The target was a helix-turn-helix protein from Cyanobacteriota.

Target sequence: MGKAGQALKKVLETYEISQNQLAVIMQTARSNVHRWINETRDPTAEAVLEIRDGLERINPNAAKDFIKLYLGDSVEEY

Starting nanobody, numbered sequentially along its chain: QVQLVESGGGLVQPGGSLRLSCAASGITSSSYVAGWYRQAPGKQRELVARSYSEASARYADSVKGRFTISRDNDKSTVYLQMNSLKPEDTAVYYCNIREIDFRRVGPVDSWGQGTQVTVSS

Here is the predicted structure of the unmutated complex.
């Protein structure tokens, strides 16, 4: 599963980062973070970059794992 | 499969110091959350310290200023420096590592077997 919303949810849970904490760092509405995690449509490509940058300011390992989950070499089997 | 081995526990007088070590094997990256928990007889396991990165940590109020969590990612080892020890710090101390498993929905927690710390005069 290469969906950015699923990758974001897993990273926030793993690193114990709240949706509000990420929204504040990104200077975006908390409802945008909620929507990315809970809706079937992924963020835009630009929003993915902004999410990575926000995560990096909180914890660089979270940013790395987000990208790895979304775009990495992991094999998803349908 | 992550395996954790704690060491460095023992008997120490009040005011003394101990350094706990948690050697981890099976970790495939430096991307993990590490922590130390403790459990005294008849009590629930409680958080002592949590390391979110090499630069970010959180401590229980009862140990702030006395305990320091650190990590050496090259050696896959997590440390807890315990200074100014008190009898109420007596407990079994457990190492925890939380990481991502790409095949599972949630994070994966690994636990050590624990090391006894006893603070007694």
């Amino acid at each position: 599963m290469g969906k950015a919303g699923q990758a974001l949810k897993k990273v926030l849970e793993t690193y114990e980062i709240s949706q509000n904490q990420l929204a504040v760092i990104m200077q975006t509405a908390r409802s945008n973070v909620h929507r990315w995690i809970n809706e079937t449509r992924d963020p835009t490509a630009e929003a993915v970059l902004e999410i990575r940058d926000g995560l990096e300011r909180i914890n660089p390992n979270a940013a790395k794992d987000f990208i790895k989950l979304y775009l990495g070499d992991s094999v998803e089997e349908y | 499969q992550v395996q954790l081995v704690e060491s460095g526990g023992g008997l120490v007088q009040p005011g003394g110091s101990l350094r706990l070590s948690c050697a981890a094997s099976g970790i495939t990256s430096s991307s993990y959350v590490a922590g130390w928990y403790r459990q005294a007889p008849g009590k629930q396991r409680e958080l002592v310290a949590r390391s979110y990165s090499e630069a970010s940590a959180r401590y229980a109020d009862s140990v702030k200023g006395r305990f320091t969590i650190s990590r050496d990612n090259d050696k896959s080892t997590v440390y807890l420096q315990m200074n100014s020890l008190k009898p109420e710090d007596t407990a079994v101390y457990y190492c925890n590592i939380r990481e991502i498993d790409f095949r599972r929905v949630g994070p994966v927690d690994s636990w050590g077997q624990g090391t006894q710390v006893t603070v007694s005069s």

All structures here were modeled rather than measured, so every effect on binding should be read as a prediction.

## Design 1: S31L

The CDR1 mutation S31L was predicted to impair binding. Neither the starting nanobody nor the mutant settled into a reliable pose, so contacts could not explain the difference. The starting sequence remained the parent.

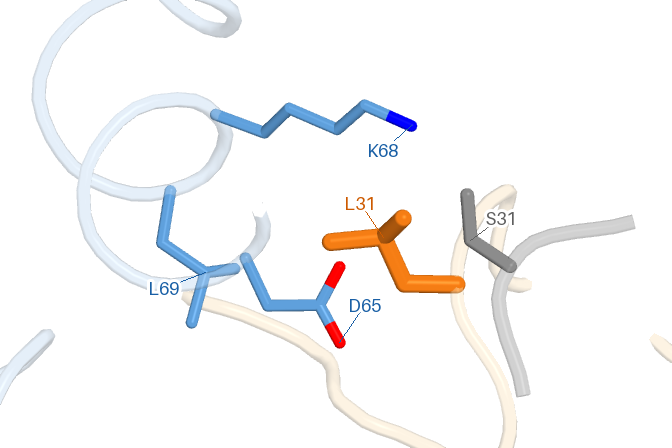
S31L near target D65, K68 and L69, with the old binder laid onto the new pose, the old side chain gray, the new one orange and target residues blue. Here and below, any dashes link polar atoms that lie close in one sampled model; the text goes by what most predictions agree on, which may be fewer bonds.

## Design 2: S56I

With S56I in CDR2, the nanobody was predicted to bind more tightly. A credible pose emerged, with I56 resting against N59 in a target loop. The larger, nonpolar side chain may have supplied packing surface that serine lacked. This design became the parent.

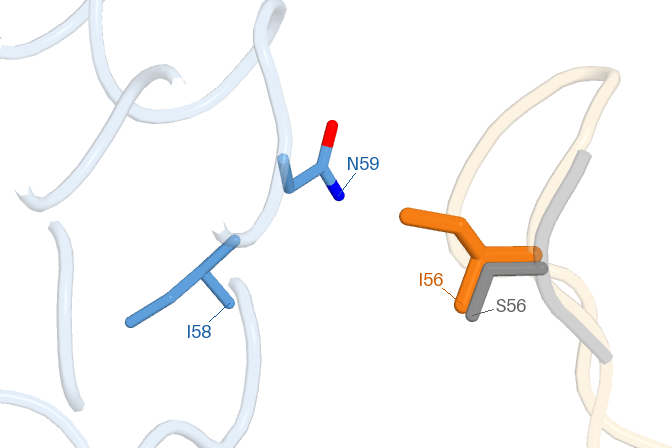
S56I with target I58 and N59.

## Design 3: Y52N and F102W

Combining Y52N in CDR2 with F102W in CDR3 was predicted to be severely damaging. In the parent, Y52 lay against target Y15 and E16, hydrogen-bonded to E16 and made a backbone hydrogen bond with N59, while F102 packed against target K68 and L69. The mutant had no dependable pose and was dropped, with neither mutation separately accountable.

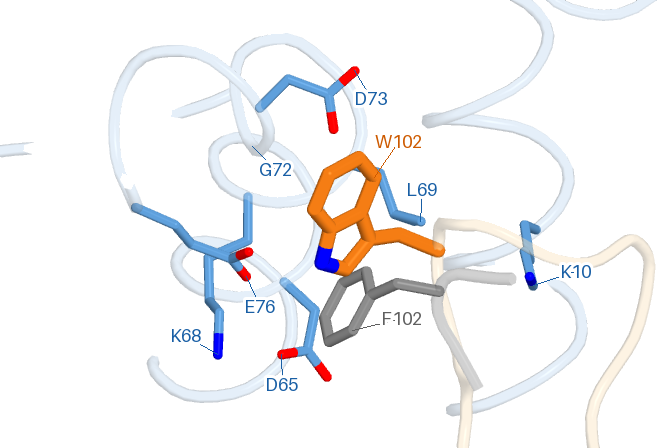
F102W laid onto the parent's pose, with target residues including D65, K68 and L69.

## Design 4: S53N and P107I

The calculation favored S53N in CDR2 together with P107I in CDR3. S53 had only grazed target N59 and N61, whereas the longer asparagine packed and hydrogen-bonded with N59. Isoleucine traded proline's contact with target T14 for K10 and E13, whose side-chain stems offer nonpolar surface.

Binder F102 also gained contact with target D65, although binder D101 and R104 lost backbone hydrogen bonds with target K10. Either mutation could have driven the gain, and both were carried forward.

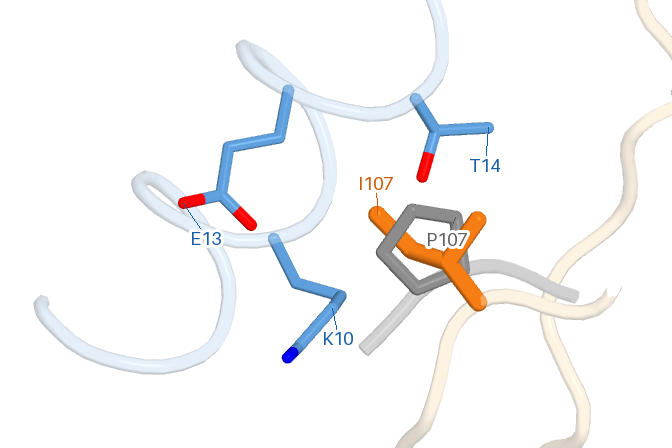
P107I with target K10, E13 and T14.

## Design 5: S31T

S31T in CDR1 was predicted to boost binding. Serine had hydrogen-bonded to target Y15 and D65 and touched N61. Threonine kept the D65 bond and N61 contact, engaged Y15 through a backbone hydrogen bond and added packing against D65. Binder R58 also formed a salt bridge with target E16.

Threonine plausibly suited this site by adding a methyl group while preserving the hydroxyl. T31 joined the parent.

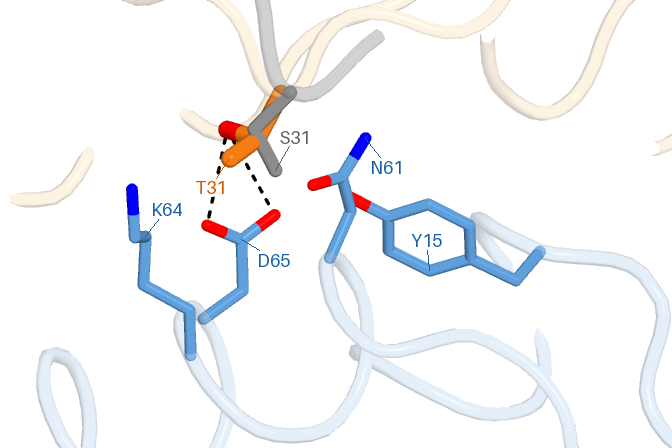
S31T with target Y15, N61, K64 and D65.

## Design 6: V105Q

The CDR3 mutation V105Q was predicted to be advantageous. Like valine, glutamine packed against target K10 and L69, but it added a backbone hydrogen bond with K10 and a hydrogen bond to D73. The bridge from binder R58 to target E16 disappeared. A longer side chain with a polar tip seemed to fit these partly charged surroundings, and Q105 was retained.

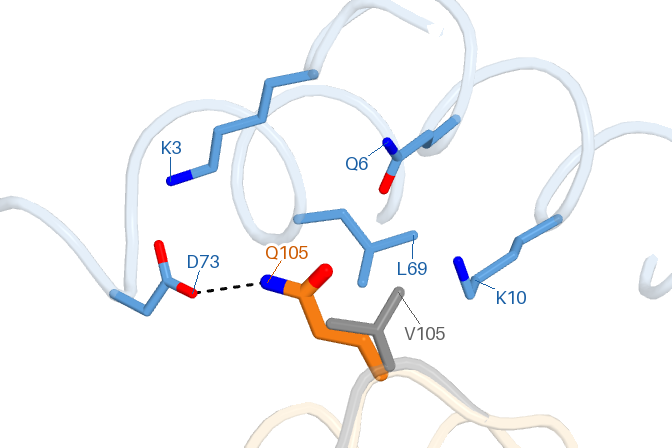
V105Q with target residues including K10, L69 and D73.

## Design 7: N53W and F102W

The pairing of N53W in CDR2 and F102W in CDR3 was strongly disfavored by the calculation. N53 had packed and hydrogen-bonded with target N59, and F102 had lain against target D65, K68 and L69. With both tryptophans present, no reliable pose remained. Their bulk may have been hard to accommodate, though their effects could not be separated. The parent was unchanged.

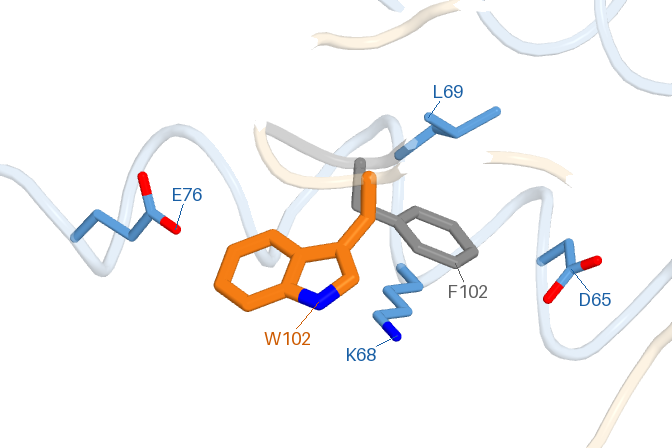
F102W with target D65, K68, L69 and E76.

## Design 8: R98H

With R98H in CDR3, the nanobody was predicted to bind much more weakly. Arginine had formed a salt bridge with target E16, hydrogen-bonded to the backbone of E13 and packed against T14. Histidine merely brushed T14, and binder I56 lost contact with target N59.

Shorter and mostly uncharged, histidine probably could not replace arginine's reach and positive charge at this acidic helix end. R98 stayed.

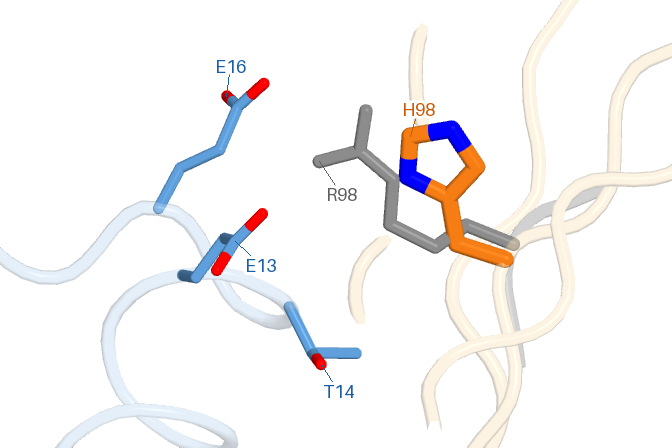
R98H with target E13, T14 and E16.

## Design 9: R50I

R50I in CDR2 was predicted to be tolerated, with little change in binding. It reduced a salt bridge with target E16 to a glancing contact. However, binder R58 formed its own bridge to E16, and binder R98 shifted its hydrogen bond from the backbone of target E13 to that of T14. The substitute bridge may have offset the loss. With no clear gain, the parent kept R50.

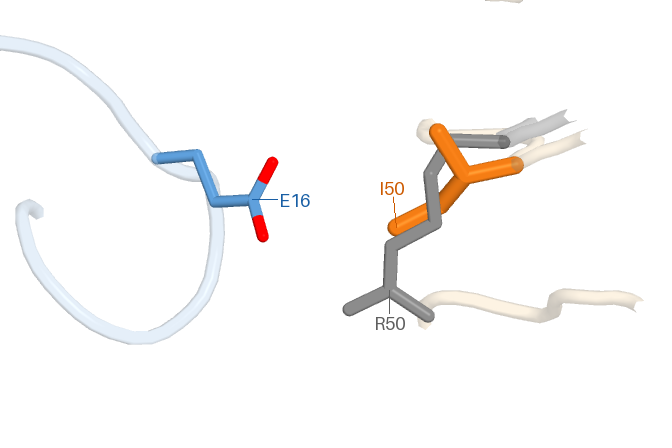
R50I with target E16.

## Design 10: Y52T

The CDR2 mutation Y52T was predicted to diminish binding. Threonine preserved packing against target Y15 and the backbone hydrogen bond with N59, and added another bond to N59. Binder T31 also gained contact with target K64. Yet tyrosine's packing and hydrogen bond with target E16 were gone, suggesting that its long reach mattered more than these additions. Y52 was kept.

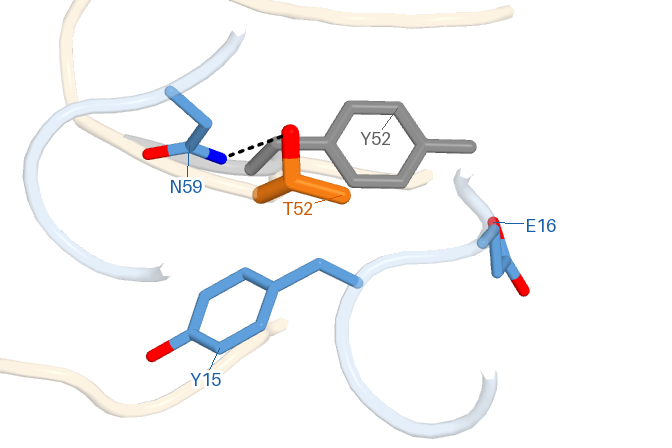
Y52T with target Y15, E16 and N59.

## Design 11: Q105E

Predicted binding was essentially unchanged by Q105E in CDR3. Glutamate kept the backbone hydrogen bond with target K10 and the contact with L69, but lost glutamine's K10 packing and D73 bond. Those lost contacts therefore seemed dispensable, and the backbone bond, shared by both residues but absent with valine, may have mattered more. The parent retained Q105.

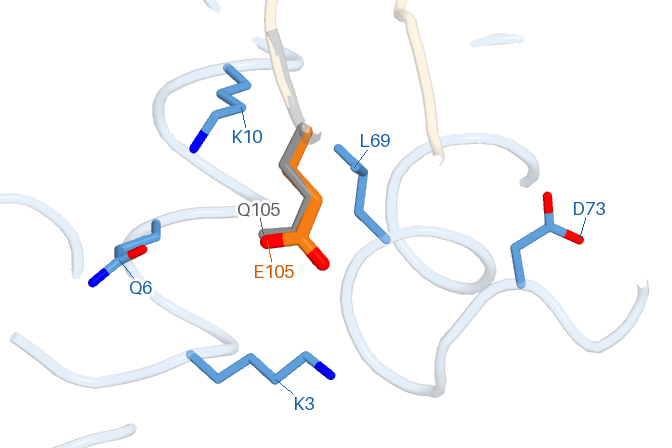
Q105E with target residues including K10, L69 and D73.

## Design 12: S30A

S30A in CDR1 was predicted to be neutral. Serine had scarcely contacted target N61, while alanine made a backbone hydrogen bond with it. Apparently neither the serine hydroxyl nor the new bond counted for much, and the mutation was not adopted.

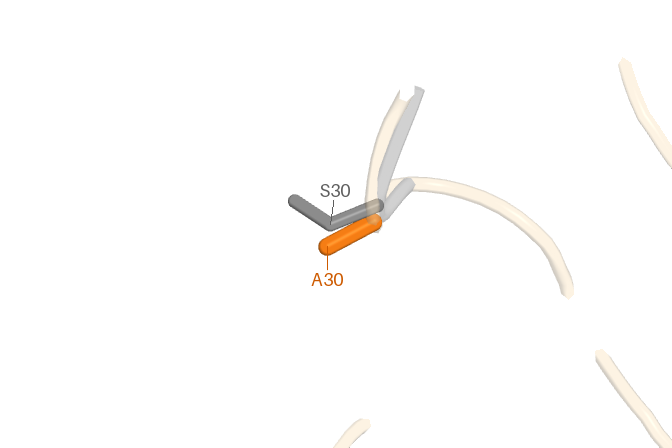
S30A, with no target residue close enough to be drawn.

## Design 13: S30D and E99L

Together, S30D in CDR1 and E99L in CDR3 were predicted to improve binding. D30 turned serine's faint contact with target N61 into a backbone hydrogen bond. E99 had lacked a stable partner, and L99 only skimmed target T14, but neighboring binder I100 gained packing against target V11.

Alanine at position 30 had also made a backbone bond with N61 without benefit, so that bond alone was an unlikely explanation. The added packing or the relocated negative charge may have helped, but neither mutation was tested alone. Both entered the parent.

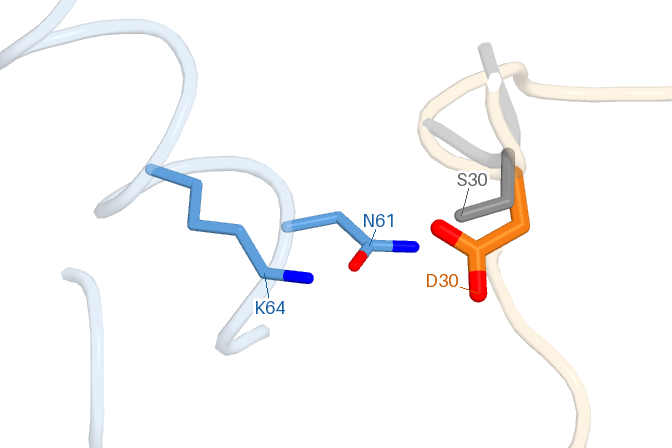
S30D with target N61 and K64.

## Design 14: Y52K and G106D

A design carrying Y52K in CDR2 and G106D in CDR3 was predicted to bind more weakly. Lysine kept only the backbone hydrogen bond with target N59, losing tyrosine's contacts with Y15 and E16 despite a charge complementary to E16. D106, like glycine, made only marginal contact with target K10. Losing the aromatic ring was a plausible cause, consistent with Y52T, although G106D could have contributed. Neither was kept.

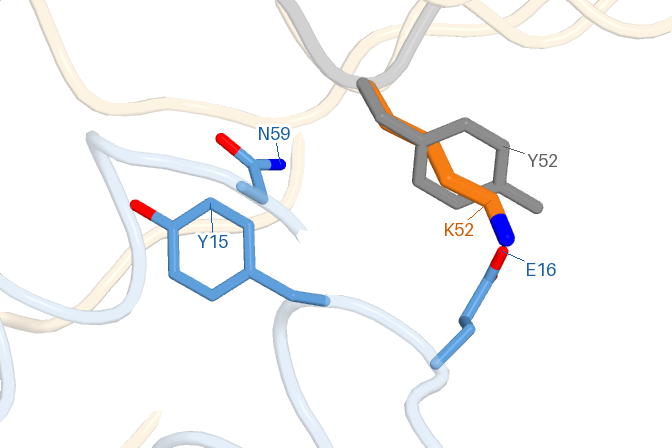
Y52K with target Y15, E16 and N59.

## Design 15: F102W

On its own, F102W in CDR3 was disfavored by the calculation. Phenylalanine had packed against target D65, K68 and L69, whereas tryptophan retained only K68. The larger ring apparently sat less well against this helix, and F102 stayed. Because a pose survived here, the collapses in designs 3 and 7 may also have involved the accompanying mutations or the different parents.

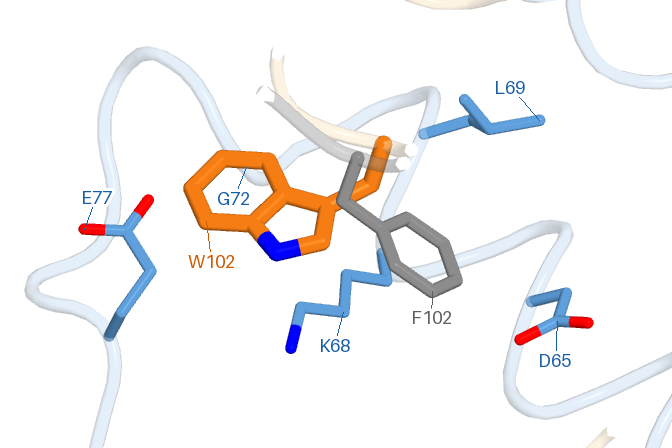
F102W with target residues including D65, K68 and L69.

## Design 16: I100W

I100W in CDR3 was predicted to impair binding. Isoleucine had nestled among target V11, T14, D65 and L69; tryptophan kept L69 and touched K10 instead of the others. Although binder R98 gained a hydrogen bond to the target T14 backbone, binder T31 lost its bond to target D65, and binder Y52 lost its packing with target Y15 and its bond to E16. These scattered losses suggested that the bulky ring had shifted the interface, and the mutation was discarded.

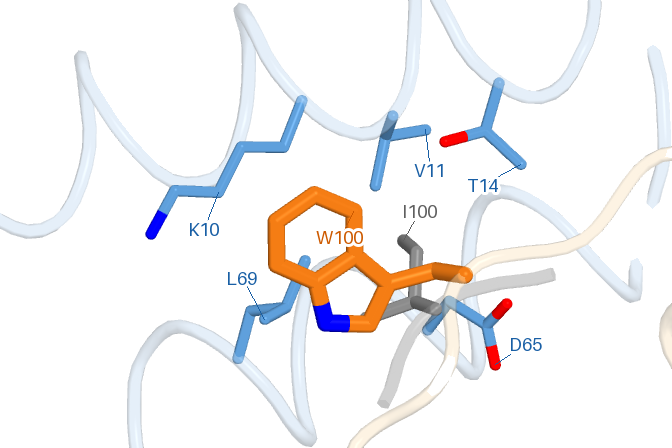
I100W with target K10, V11, T14, D65 and L69.

## The final design

Design 13 was the best overall, carrying S30D, S31T, S53N, S56I, E99L, V105Q and P107I. It had a confidently modeled interface and was predicted to bind much more tightly than the starting nanobody.

Final sequence: QVQLVESGGGLVQPGGSLRLSCAASGITSDTYVAGWYRQAPGKQRELVARSYNEAIARYADSVKGRFTISRDNDKSTVYLQMNSLKPEDTAVYYCNIRLIDFRRQGIVDSWGQGTQVTVSS

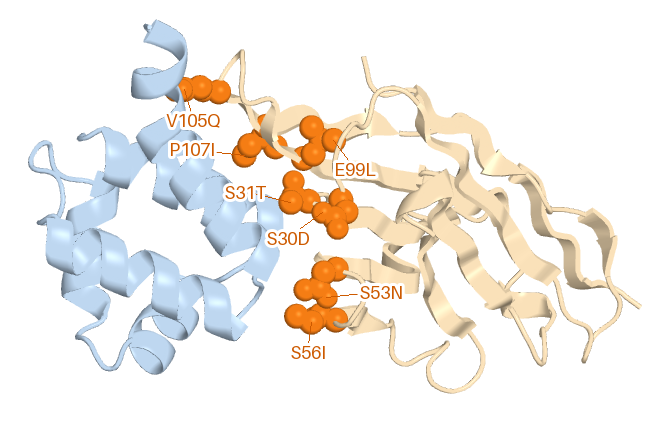
The final complex, with the target pale blue, the binder pale orange and side chains differing from the start as orange spheres.

## What the target wanted from a binder

The predictions favored moderately sized nonpolar side chains against the target helices: binder I100 among V11, T14, D65 and L69, and binder F102 against D65, K68 and L69. Around target E16, they favored a long, positive side chain at binder position 98 and tyrosine at 52, which also covered target Y15. The salt bridge from binder R50 appeared replaceable.

Elsewhere, the calculation preferred a small hydroxyl-bearing threonine at binder position 31 near target D65, isoleucine at 56 against target N59, and glutamine or glutamate at 105 near target K10. Binder N53 with I107, and D30 with L99, were supported only as pairs. The changes to avoid, on these predictions, were tryptophan at 100 or 102, histidine at 98 and loss of the tyrosine at 52.